The target is a haloacid dehalogenase-like hydrolase from Enterobacter.

Target sequence: MFDFYDFWCREDNQNDRLQRYMSRFRVDVKNGVPRETLNREYYRQFKGVSCRYLEEMGDEWFRRKPENEFFIESAVSALKSHQRQNMYIVFISGSMLPILSPIAKYLGVTDILCAPLIINDAGELTGEIGLPETIGAGKKDALMTFCRDKEINPADCYA

Starting minibinder: QPPPPVFMVTEWEGVEEAEERLSEEFLFGDLDIIVVLIPLDSKGSDPAERARRYEELKQYSKNVALIRR

Co-folded model of the target and the binder:
């Protein structure tokens, strides 16, 4: 998440924005700020940003990643092995689609359960996220909803 | 930088436990991707077949991060 935030700030020539956010984040962590609050603050950084622009930034961010420096090869091999064995793969993450979609597309993963971005009528992020927030117990809630919608028995899922 | 995150292969009720363990290592900047595996060749959610599948998947239960950082 922070590697993408750094990329976005550099593409916008906003180094001060990056430094202020990172400095506040480090202080908040030392002060014991709850993880949910830290996660919400990340998304507030994108208030007013075009959803389409952010998607383009995600695609470019991933495209610039050297495959051998970004992925752990043994993990990718295991994931591909599971796909060959007729395993359906779902990603669950506290991150957002602009970051996750290019990764999932590259790996052949079609379903992502992540932070629900709220987009206004102008196509801009509000800085708020919907429910469930895919952190902590929210990850399980998201999986339960997915299984219900797909008529999958949750007992058939492995993580 | 903390050590790379790990996969856990557990039954679905382990998603929160996997999240808790990953969160302790990922809290401050890594992607927190949990990979959920769903066998497409299961026939009618047979409990015995689920148990056999779970035992097979445990052999792949290695501490492996998907993304380097």
């Amino acid at each position: 998440m922070f590697d993408f935030y750094d990329f976005w700030c550099r593409e916008d020539n906003q180094n001060d924005r990056l430094q202020r956010y990172m400095s506040r984040f480090r202080v908040d962590v030392k002060n014991g700020v709850p993880r949910e609050t830290l996660n919400r603050e990340y998304y507030r950084q994108f208030k007013g940003v075009s959803c389409r622009y952010l998607e383009e930034m995600g695609d470019e961010w991933f495209r610039r990643k050297p495959e051998n420096e970004f992925f752990i090869e043994s993990a990718v091999s295991a994931l591909k092995s599971h796909q060959r064995q007729n395993m359906y793969i779902v990603f669950i993450s506290g991150s957002m689609l602009p970051i996750l979609s290019p990764i999932a597309k590259y790996l052949g993963v079609t379903d992502i359960l992540c932070a629900p971005l709220i987009i206004n009528d102008a196509g801009e992020l509000t800085g708020e996220i919907g429910l469930p927030e895919t952190i902590g117990a929210g990850k399980k809630d998201a999986l339960m909803t997915f299984c219900r919608d797909k008529e999958i028995n949750p007992a058939d899922c492995y993580a | 930088q903390p050590p790379p995150p790990v996969f856990m292969v557990t039954e679905w009720e382990g998603v929160e436990e996997a999240e808790e363990r990953l969160s302790e290592e990922f809290l401050f900047g890594d992607l927190d991707i949990i990979v959920v595996l769903i066998p497409l060749d299961s026939k009618g959610s047979d409990p015995a077949e689920r148990a056999r599948r779970y035992e097979e998947l445990k052999q792949y239960s290695k501490n492996v991060a998907l993304i380097r950082r």

Every structure and every effect on binding described here comes from computation, not from experiment.

Is binding lost with p.Leu40Ala/p.Arg68Trp?

Result: Yes, predicted binding declines, and the variant cannot be placed reliably on the target. The binder's Leu40 lies against target Asn86 and Tyr88, and its Arg68 against Glu69, Phe70 and Ile72. Alanine offers less surface and tryptophan adds rigid bulk, so either could be responsible. The starting design stays.

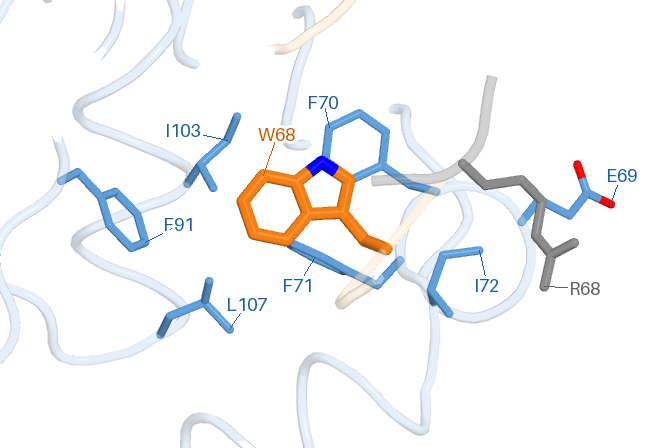
p.Arg68Trp overlaid on the earlier pose near target Glu69, Phe70 and Ile72, with the old side chain gray, the new one orange and target residues blue. The close-ups each come from a single predicted structure, whose polar contacts are dashed; the text follows the consensus of the predictions, so the two can differ.

Is p.Val9Thr/p.Ile38Gln/p.Leu40Asn/p.Asp41Glu worth making?

Result: Probably not; binding is predicted to fall, with no dependable pose. The binder's Ile38 sits on a strand paired with the target's backbone and nestles against target Tyr88, Ile152 and Cys157. Polar glutamine may suit that greasy patch poorly, though Val9 and Leu40 also turn polar. This step is discarded.

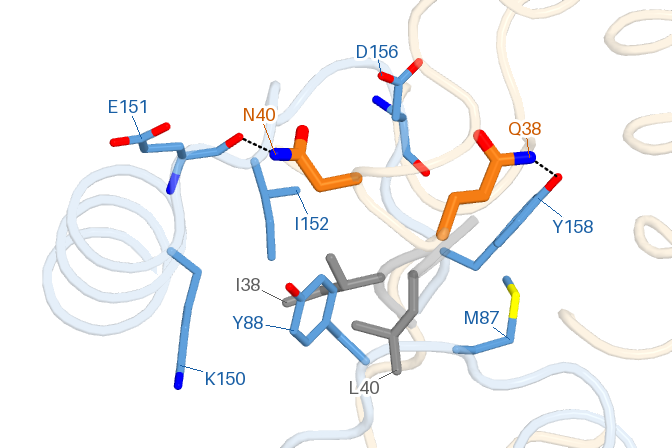
p.Ile38Gln/p.Leu40Asn with target Tyr88 and Ile152.

Does p.Val35Asp/p.Ile38Trp/p.Arg53Met/p.Ile67Leu leave affinity intact?

Result: No, computed affinity drops, and the binder's placement is uncertain. Aspartate brings a charge to where binder Val35 meets target Phe91, and tryptophan may overfill the space around Ile38. Binder Arg53 and Ile67 also rest on aromatic target residues, so blame cannot be assigned. Nothing is kept.

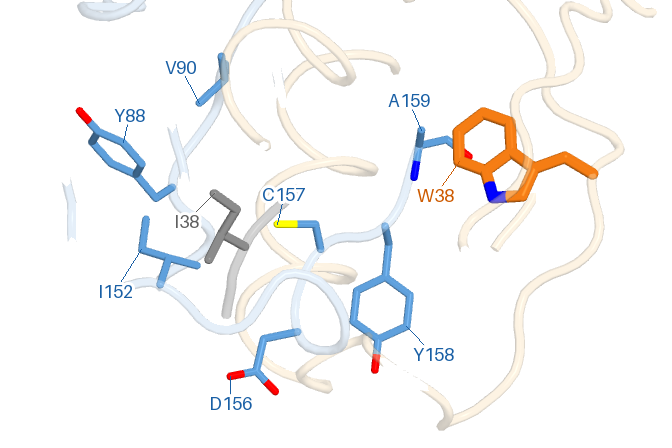
p.Ile38Trp overlaid on the earlier pose near target Tyr88, Ile152 and Cys157.

Is binding lower or higher after p.Thr10Glu/p.Val36Tyr?

Result: Lower, by prediction, and no trustworthy pose emerges. The binder's Val36 hydrogen-bonds to the backbone of target Val90 and fits among Ile92, Leu143 and Cys157, where tyrosine is plausibly too large. Glutamate could also disturb the hydrogen bonds from binder Thr10 to target Ala159. Both are dropped.

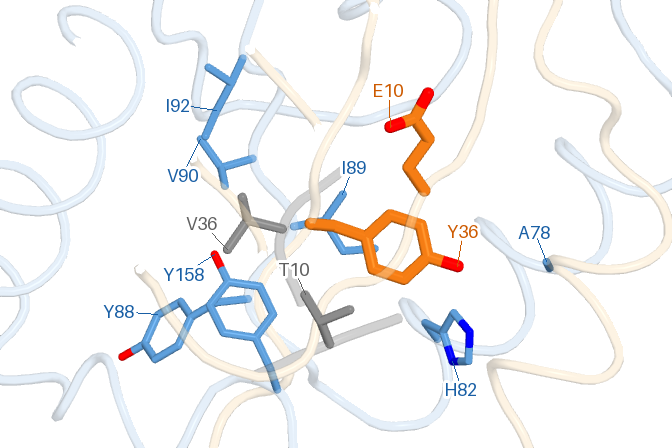
p.Thr10Glu/p.Val36Tyr with target Val90, Ile92 and Tyr158.

Can you tell whether p.Met8Tyr/p.Glu19Asp/p.Phe28Leu/p.Ile38Leu damages the interface?

Result: Yes, modelled binding suffers, and the pose is unresolved. The binder's helical Glu19 forms salt bridges with target Arg35 and Lys139, which the shorter aspartate may struggle to reach. Leucine also removes the ring of binder Phe28 from target Phe25 and alters the branching at binder position 38. The starting design stands.

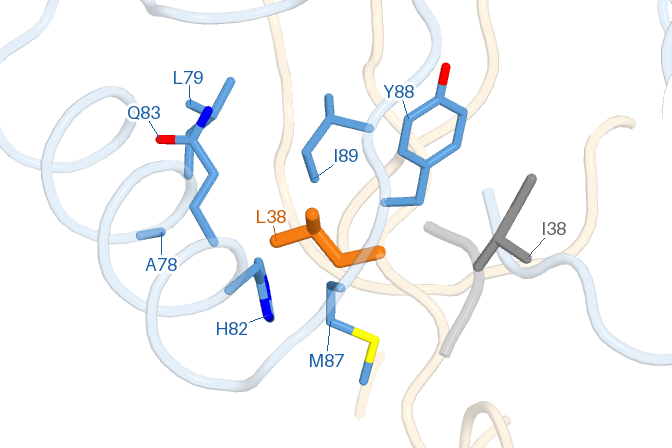
p.Ile38Leu overlaid on the earlier pose near target Met87, Tyr88 and Ile89.

Does p.Glu19Ala/p.Ile38Glu/p.Leu40Val/p.Arg50Tyr make this a better binder?

Result: No, a worse one is predicted, with no clear placement. Alanine cannot make the salt bridges of binder Glu19, and glutamate puts charge into the hydrophobic site of Ile38. Either is a plausible cost, as is replacing binder Arg50 beside target Ala155. The step is set aside.

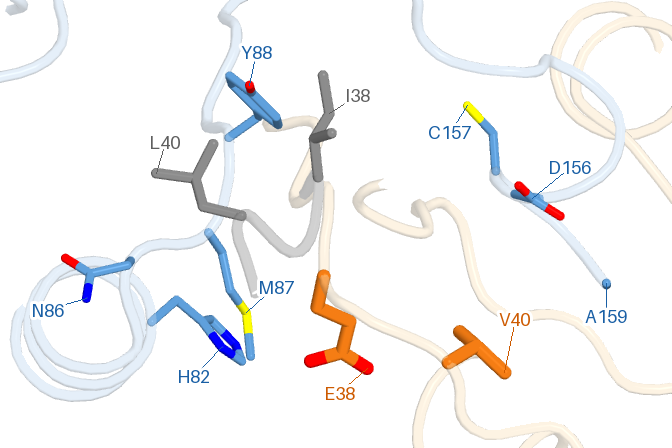
p.Ile38Glu/p.Leu40Val with target Asn86, Tyr88 and Cys157.

Is binding lost with p.Glu19Arg/p.Leu40Met/p.Ile67Met/p.Arg69His?

Result: Yes, binding is expected to decline, and the pose is again unreliable. Arginine at binder position 19 would face the positive target residues Arg35 and Lys139, suggesting repulsion. Flexible methionine also replaces binder Ile67 against target Phe70 and Phe71, so charge is only one candidate. None of these is retained.

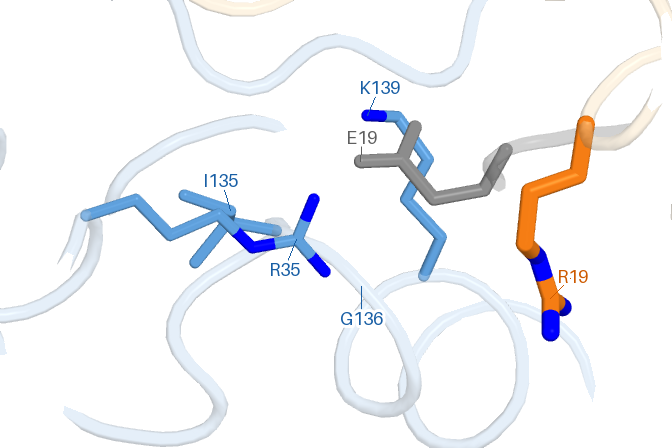
p.Glu19Arg with target Arg35 and Lys139.

Is p.Phe28Met/p.Ser45His worth making?

Result: Not for binding; essentially no change is expected. Binder Met28 keeps the loop's contact with target Phe25, trading Val29 for Leu38 and Asn39. Binder His45 hydrogen-bonds to target Asp156 as serine does. Each seems to fill its predecessor's role, and the starting design remains the best design so far.

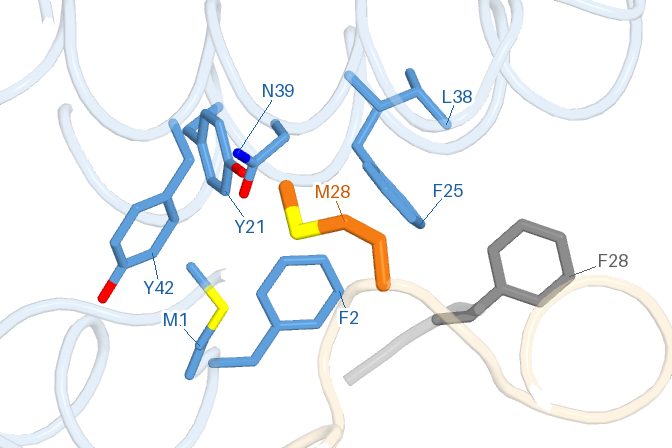
p.Phe28Met with target Phe25, Leu38 and Asn39.

Does p.Val35Gln/p.Gly44Asn/p.Tyr54Leu/p.Lys62Ser leave affinity intact?

Result: Predicted affinity actually increases. Binder Gln35 still lies against target Phe91, and Leu54 against Tyr158, so an uncharged polar residue and a nonaromatic one can serve there. Binder Asn44 only grazes target Asp156, and Ser62 makes no lasting contact. Elsewhere, binder Glu24 reaches target Arg35 and Phe28 reaches Leu38, while Val9 loses its bond to Ala159. These contacts single out no cause. All four substitutions are carried forward.

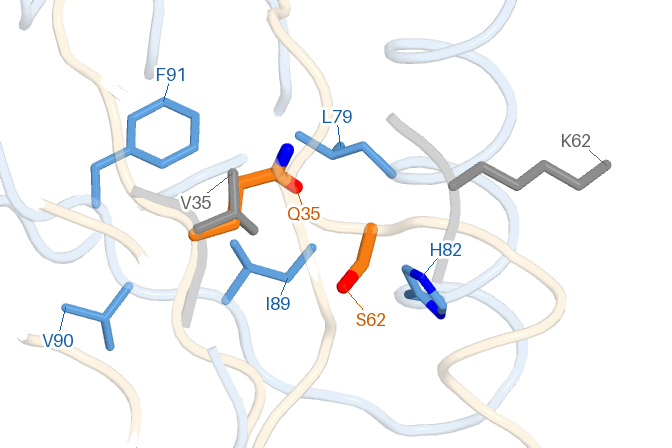
p.Val35Gln/p.Lys62Ser with target His82, Ile89 and Phe91.

Is binding lower or higher after p.Met8Phe/p.Ile38Asp?

Result: Much lower, as computed, with no credible pose. Binder Met8 only brushes target Ala159, which makes Ile38 the likelier source. Burying aspartate against target Tyr88 and Ile152 should be costly, and it is poor at forming strands. Since even the leucine variant fares badly, shape may matter too. The best design so far is unchanged.

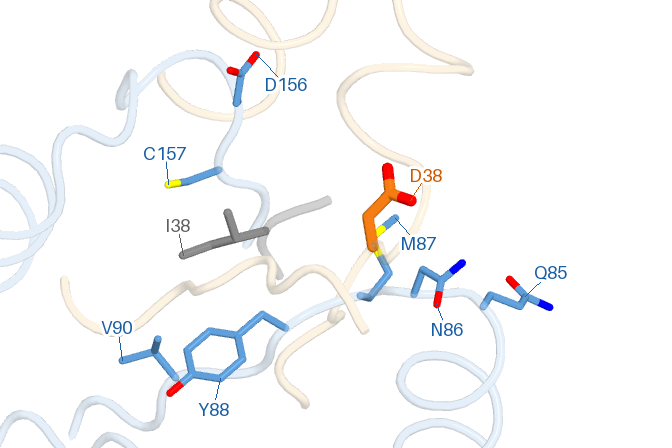
p.Ile38Asp overlaid on the earlier pose near target Tyr88, Val90 and Cys157.

Can you tell whether p.Val36Ala/p.Leu57Arg damages the interface?

Result: Yes, predicted binding suffers severely, and placement becomes doubtful. Alanine at binder position 36 may leave a gap beside target Ile92 and Leu143, where tyrosine may have been too big. Arginine meanwhile replaces the helical Leu57 that covers target Met87 and Tyr158. Neither is adopted.

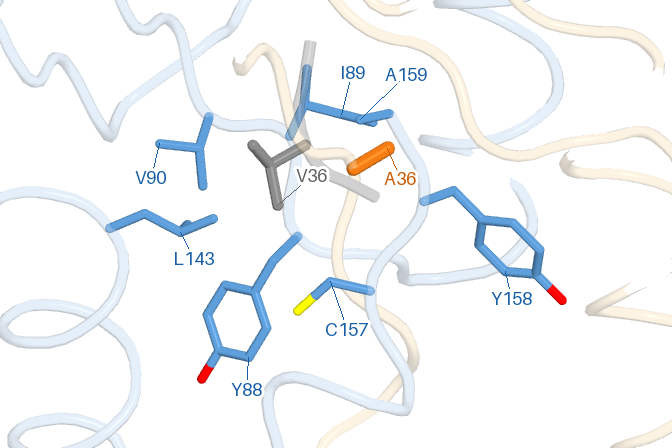
p.Val36Ala with target Val90, Leu143 and Cys157.

Does p.Leu40Arg/p.Tyr60His make this a better binder?

Result: Yes, a far better one is predicted. Binder Arg40 keeps the backbone bond to target Asn86 and the contacts with Asn86 and Tyr88, presumably using its long aliphatic stem. Binder Tyr60 rests on target His82, whereas His60 hydrogen-bonds to Ser81 and touches Gln85, a good polar match for a small ring.

The binder's early residues also shift: Trp12 leaves target Lys140 for His82, and Glu13 takes over from Thr10 in bonding to Ala159. Credit cannot be divided, and the pair joins the best design so far.

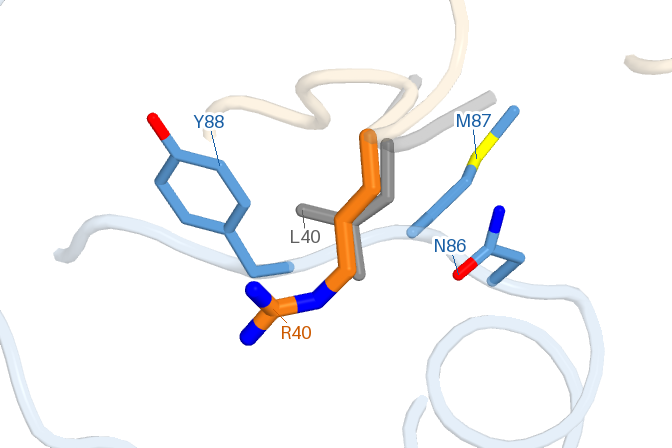
p.Leu40Arg with target Asn86, Met87 and Tyr88.

Is binding lost with p.Val15Ile/p.Ser42Asp/p.Val64Ala/p.Ala65Ser?

Result: Yes, modelled binding declines sharply. Binder Val15 touches target Leu143, Cys157 and Tyr158 and bonds to the Cys157 backbone. The larger Ile15 loses that bond and sits against Lys140, Leu143 and Ala159, while binder Trp12 returns to Lys140. Binder Ala64 also trades target Ala75 for Ile72. The previous rearrangement appears partly undone, and the step is rejected.

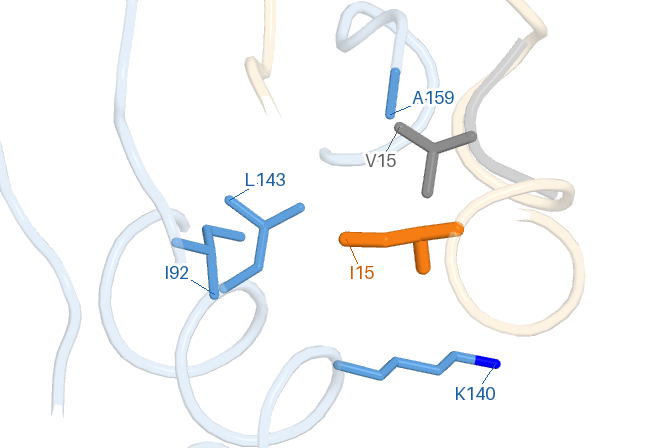
p.Val15Ile, with the old binder overlaid on the new pose, near target Lys140, Leu143 and Ala159.

Is p.Ile34Thr/p.Ile67Val worth making?

Result: Probably not; binding is predicted to fall steeply. Binder Thr34 keeps its backbone bond to target Ile92 and gains a hydrogen bond to Lys139, but loses isoleucine's packing against both. Binder Val67 keeps target Phe70 but loses Phe71, and Trp12 again leaves His82. The new bond seemingly cannot repay these losses, so both are dropped.

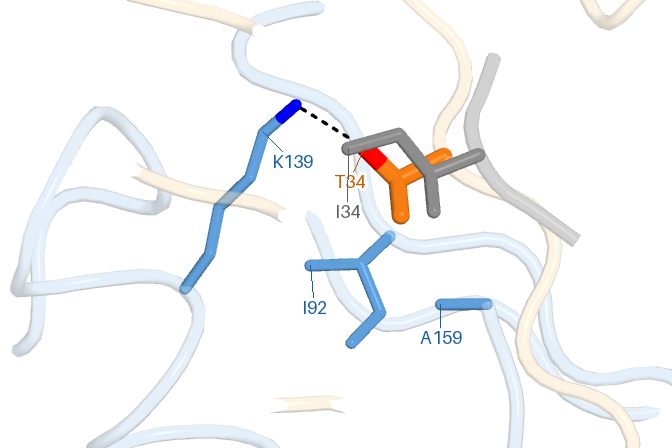
p.Ile34Thr with target Ile92 and Lys139.

Does p.Ser42Ala/p.Ile67Val leave affinity intact?

Result: No, computed affinity drops greatly. Binder Ala42 settles against target Asp156, and Val67 still touches Phe70 and Phe71, so little changes locally. Farther away, binder Trp12 loses target His82 and Glu25 loses its salt bridge to Arg35. The recurring valine is a suspect, and Ile67 and Ser42 stay.

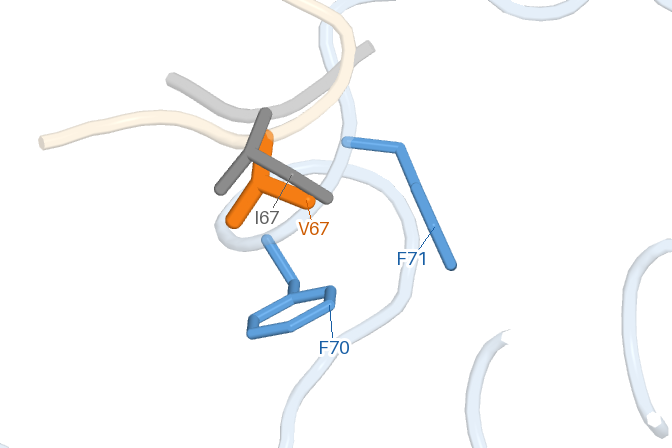
p.Ile67Val with target Phe70 and Phe71.

Is binding lower or higher after p.Ala65Ser/p.Ile67Val?

Result: Far lower, by prediction. Binder Ser65 skims target Ile72 and Ala75 as alanine does, and Val67 keeps both phenylalanines. Binder Glu25 and Phe26 lose contacts with target Arg35. Valine may cover the rings less fully, but the contacts hardly explain so large a loss. Neither substitution is kept.

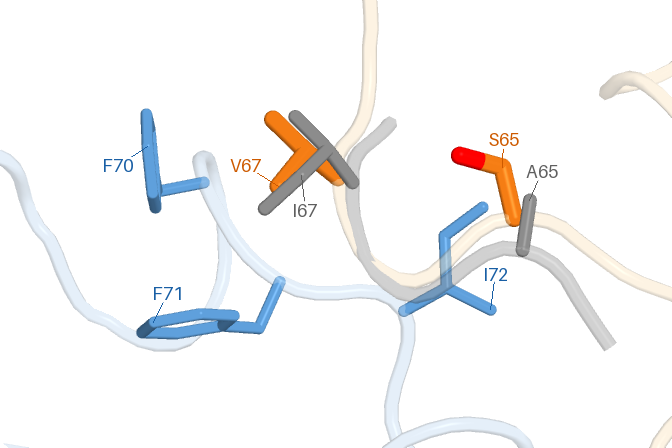
p.Ala65Ser/p.Ile67Val with target Phe70, Phe71 and Ile72.

Can you tell whether p.Pro5Trp/p.Ala65Ser damages the interface?

Result: Yes, binding is expected to suffer badly. Binder position 5 has no stable target contact with either residue, and Ser65 remains peripheral. Yet binder His60 loses target Ser81 and Gln85, and Asn44 its bond to Asp156. Local contacts leave this unexplained, and the step is discarded.

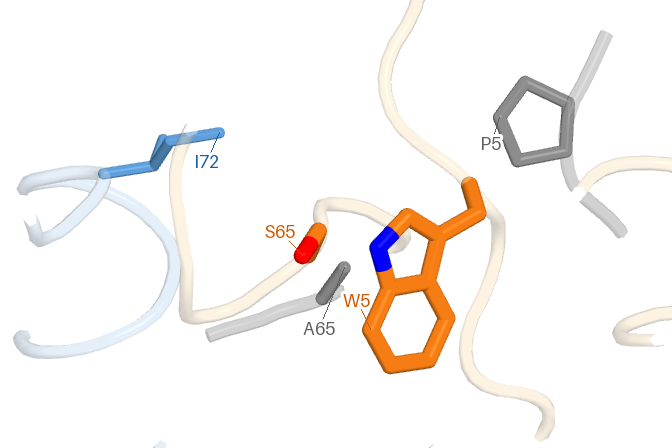
p.Pro5Trp/p.Ala65Ser with target Ile72.

The best design overall carries p.Val35Gln/p.Leu40Arg/p.Gly44Asn/p.Tyr54Leu/p.Tyr60His/p.Lys62Ser. It is predicted to bind far better than the start, with a confidently modelled interface.

Final sequence: QPPPPVFMVTEWEGVEEAEERLSEEFLFGDLDIIQVLIPRDSKNSDPAERARRLEELKQHSSNVALIRR

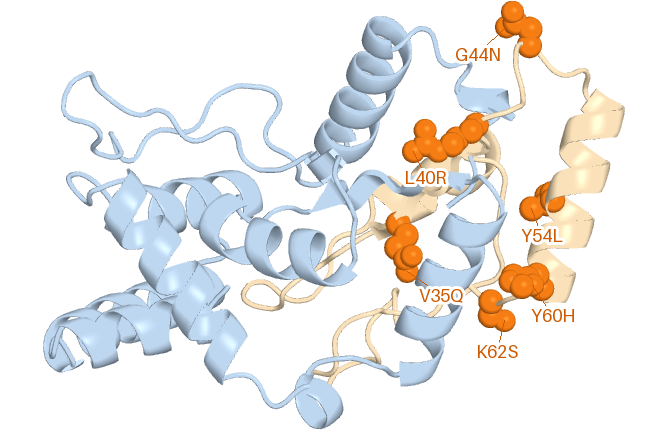
The final complex, target pale blue and binder pale orange, with side chains that differ from the start as orange spheres.

What does this target want from a binder? The predictions favor a strand paired with the target's backbone from Asn86 to Ile92, carrying branched hydrophobic residues at binder Ile34, Val36 and Ile38. Binder position 35 accepts glutamine against target Phe91, and position 40 accepts a long arginine against Tyr88.

Around that strand, they favor binder Leu54 and Leu57 on target Tyr158, a polar His60 at Ser81, a compact Val15 beside Cys157, and Ile67 on Phe70 and Phe71. Binder Phe28 supplies hydrophobic bulk at target Phe25, and the acidic Glu25 and Asp32 meet Arg35 and Lys139.

They disfavor charge, polarity or resizing at binder positions 36 and 38, and variants that replace Glu19, shorten Ile67 or put serine at 65. Because every substitution is tested alongside others, these remain inferences about single positions.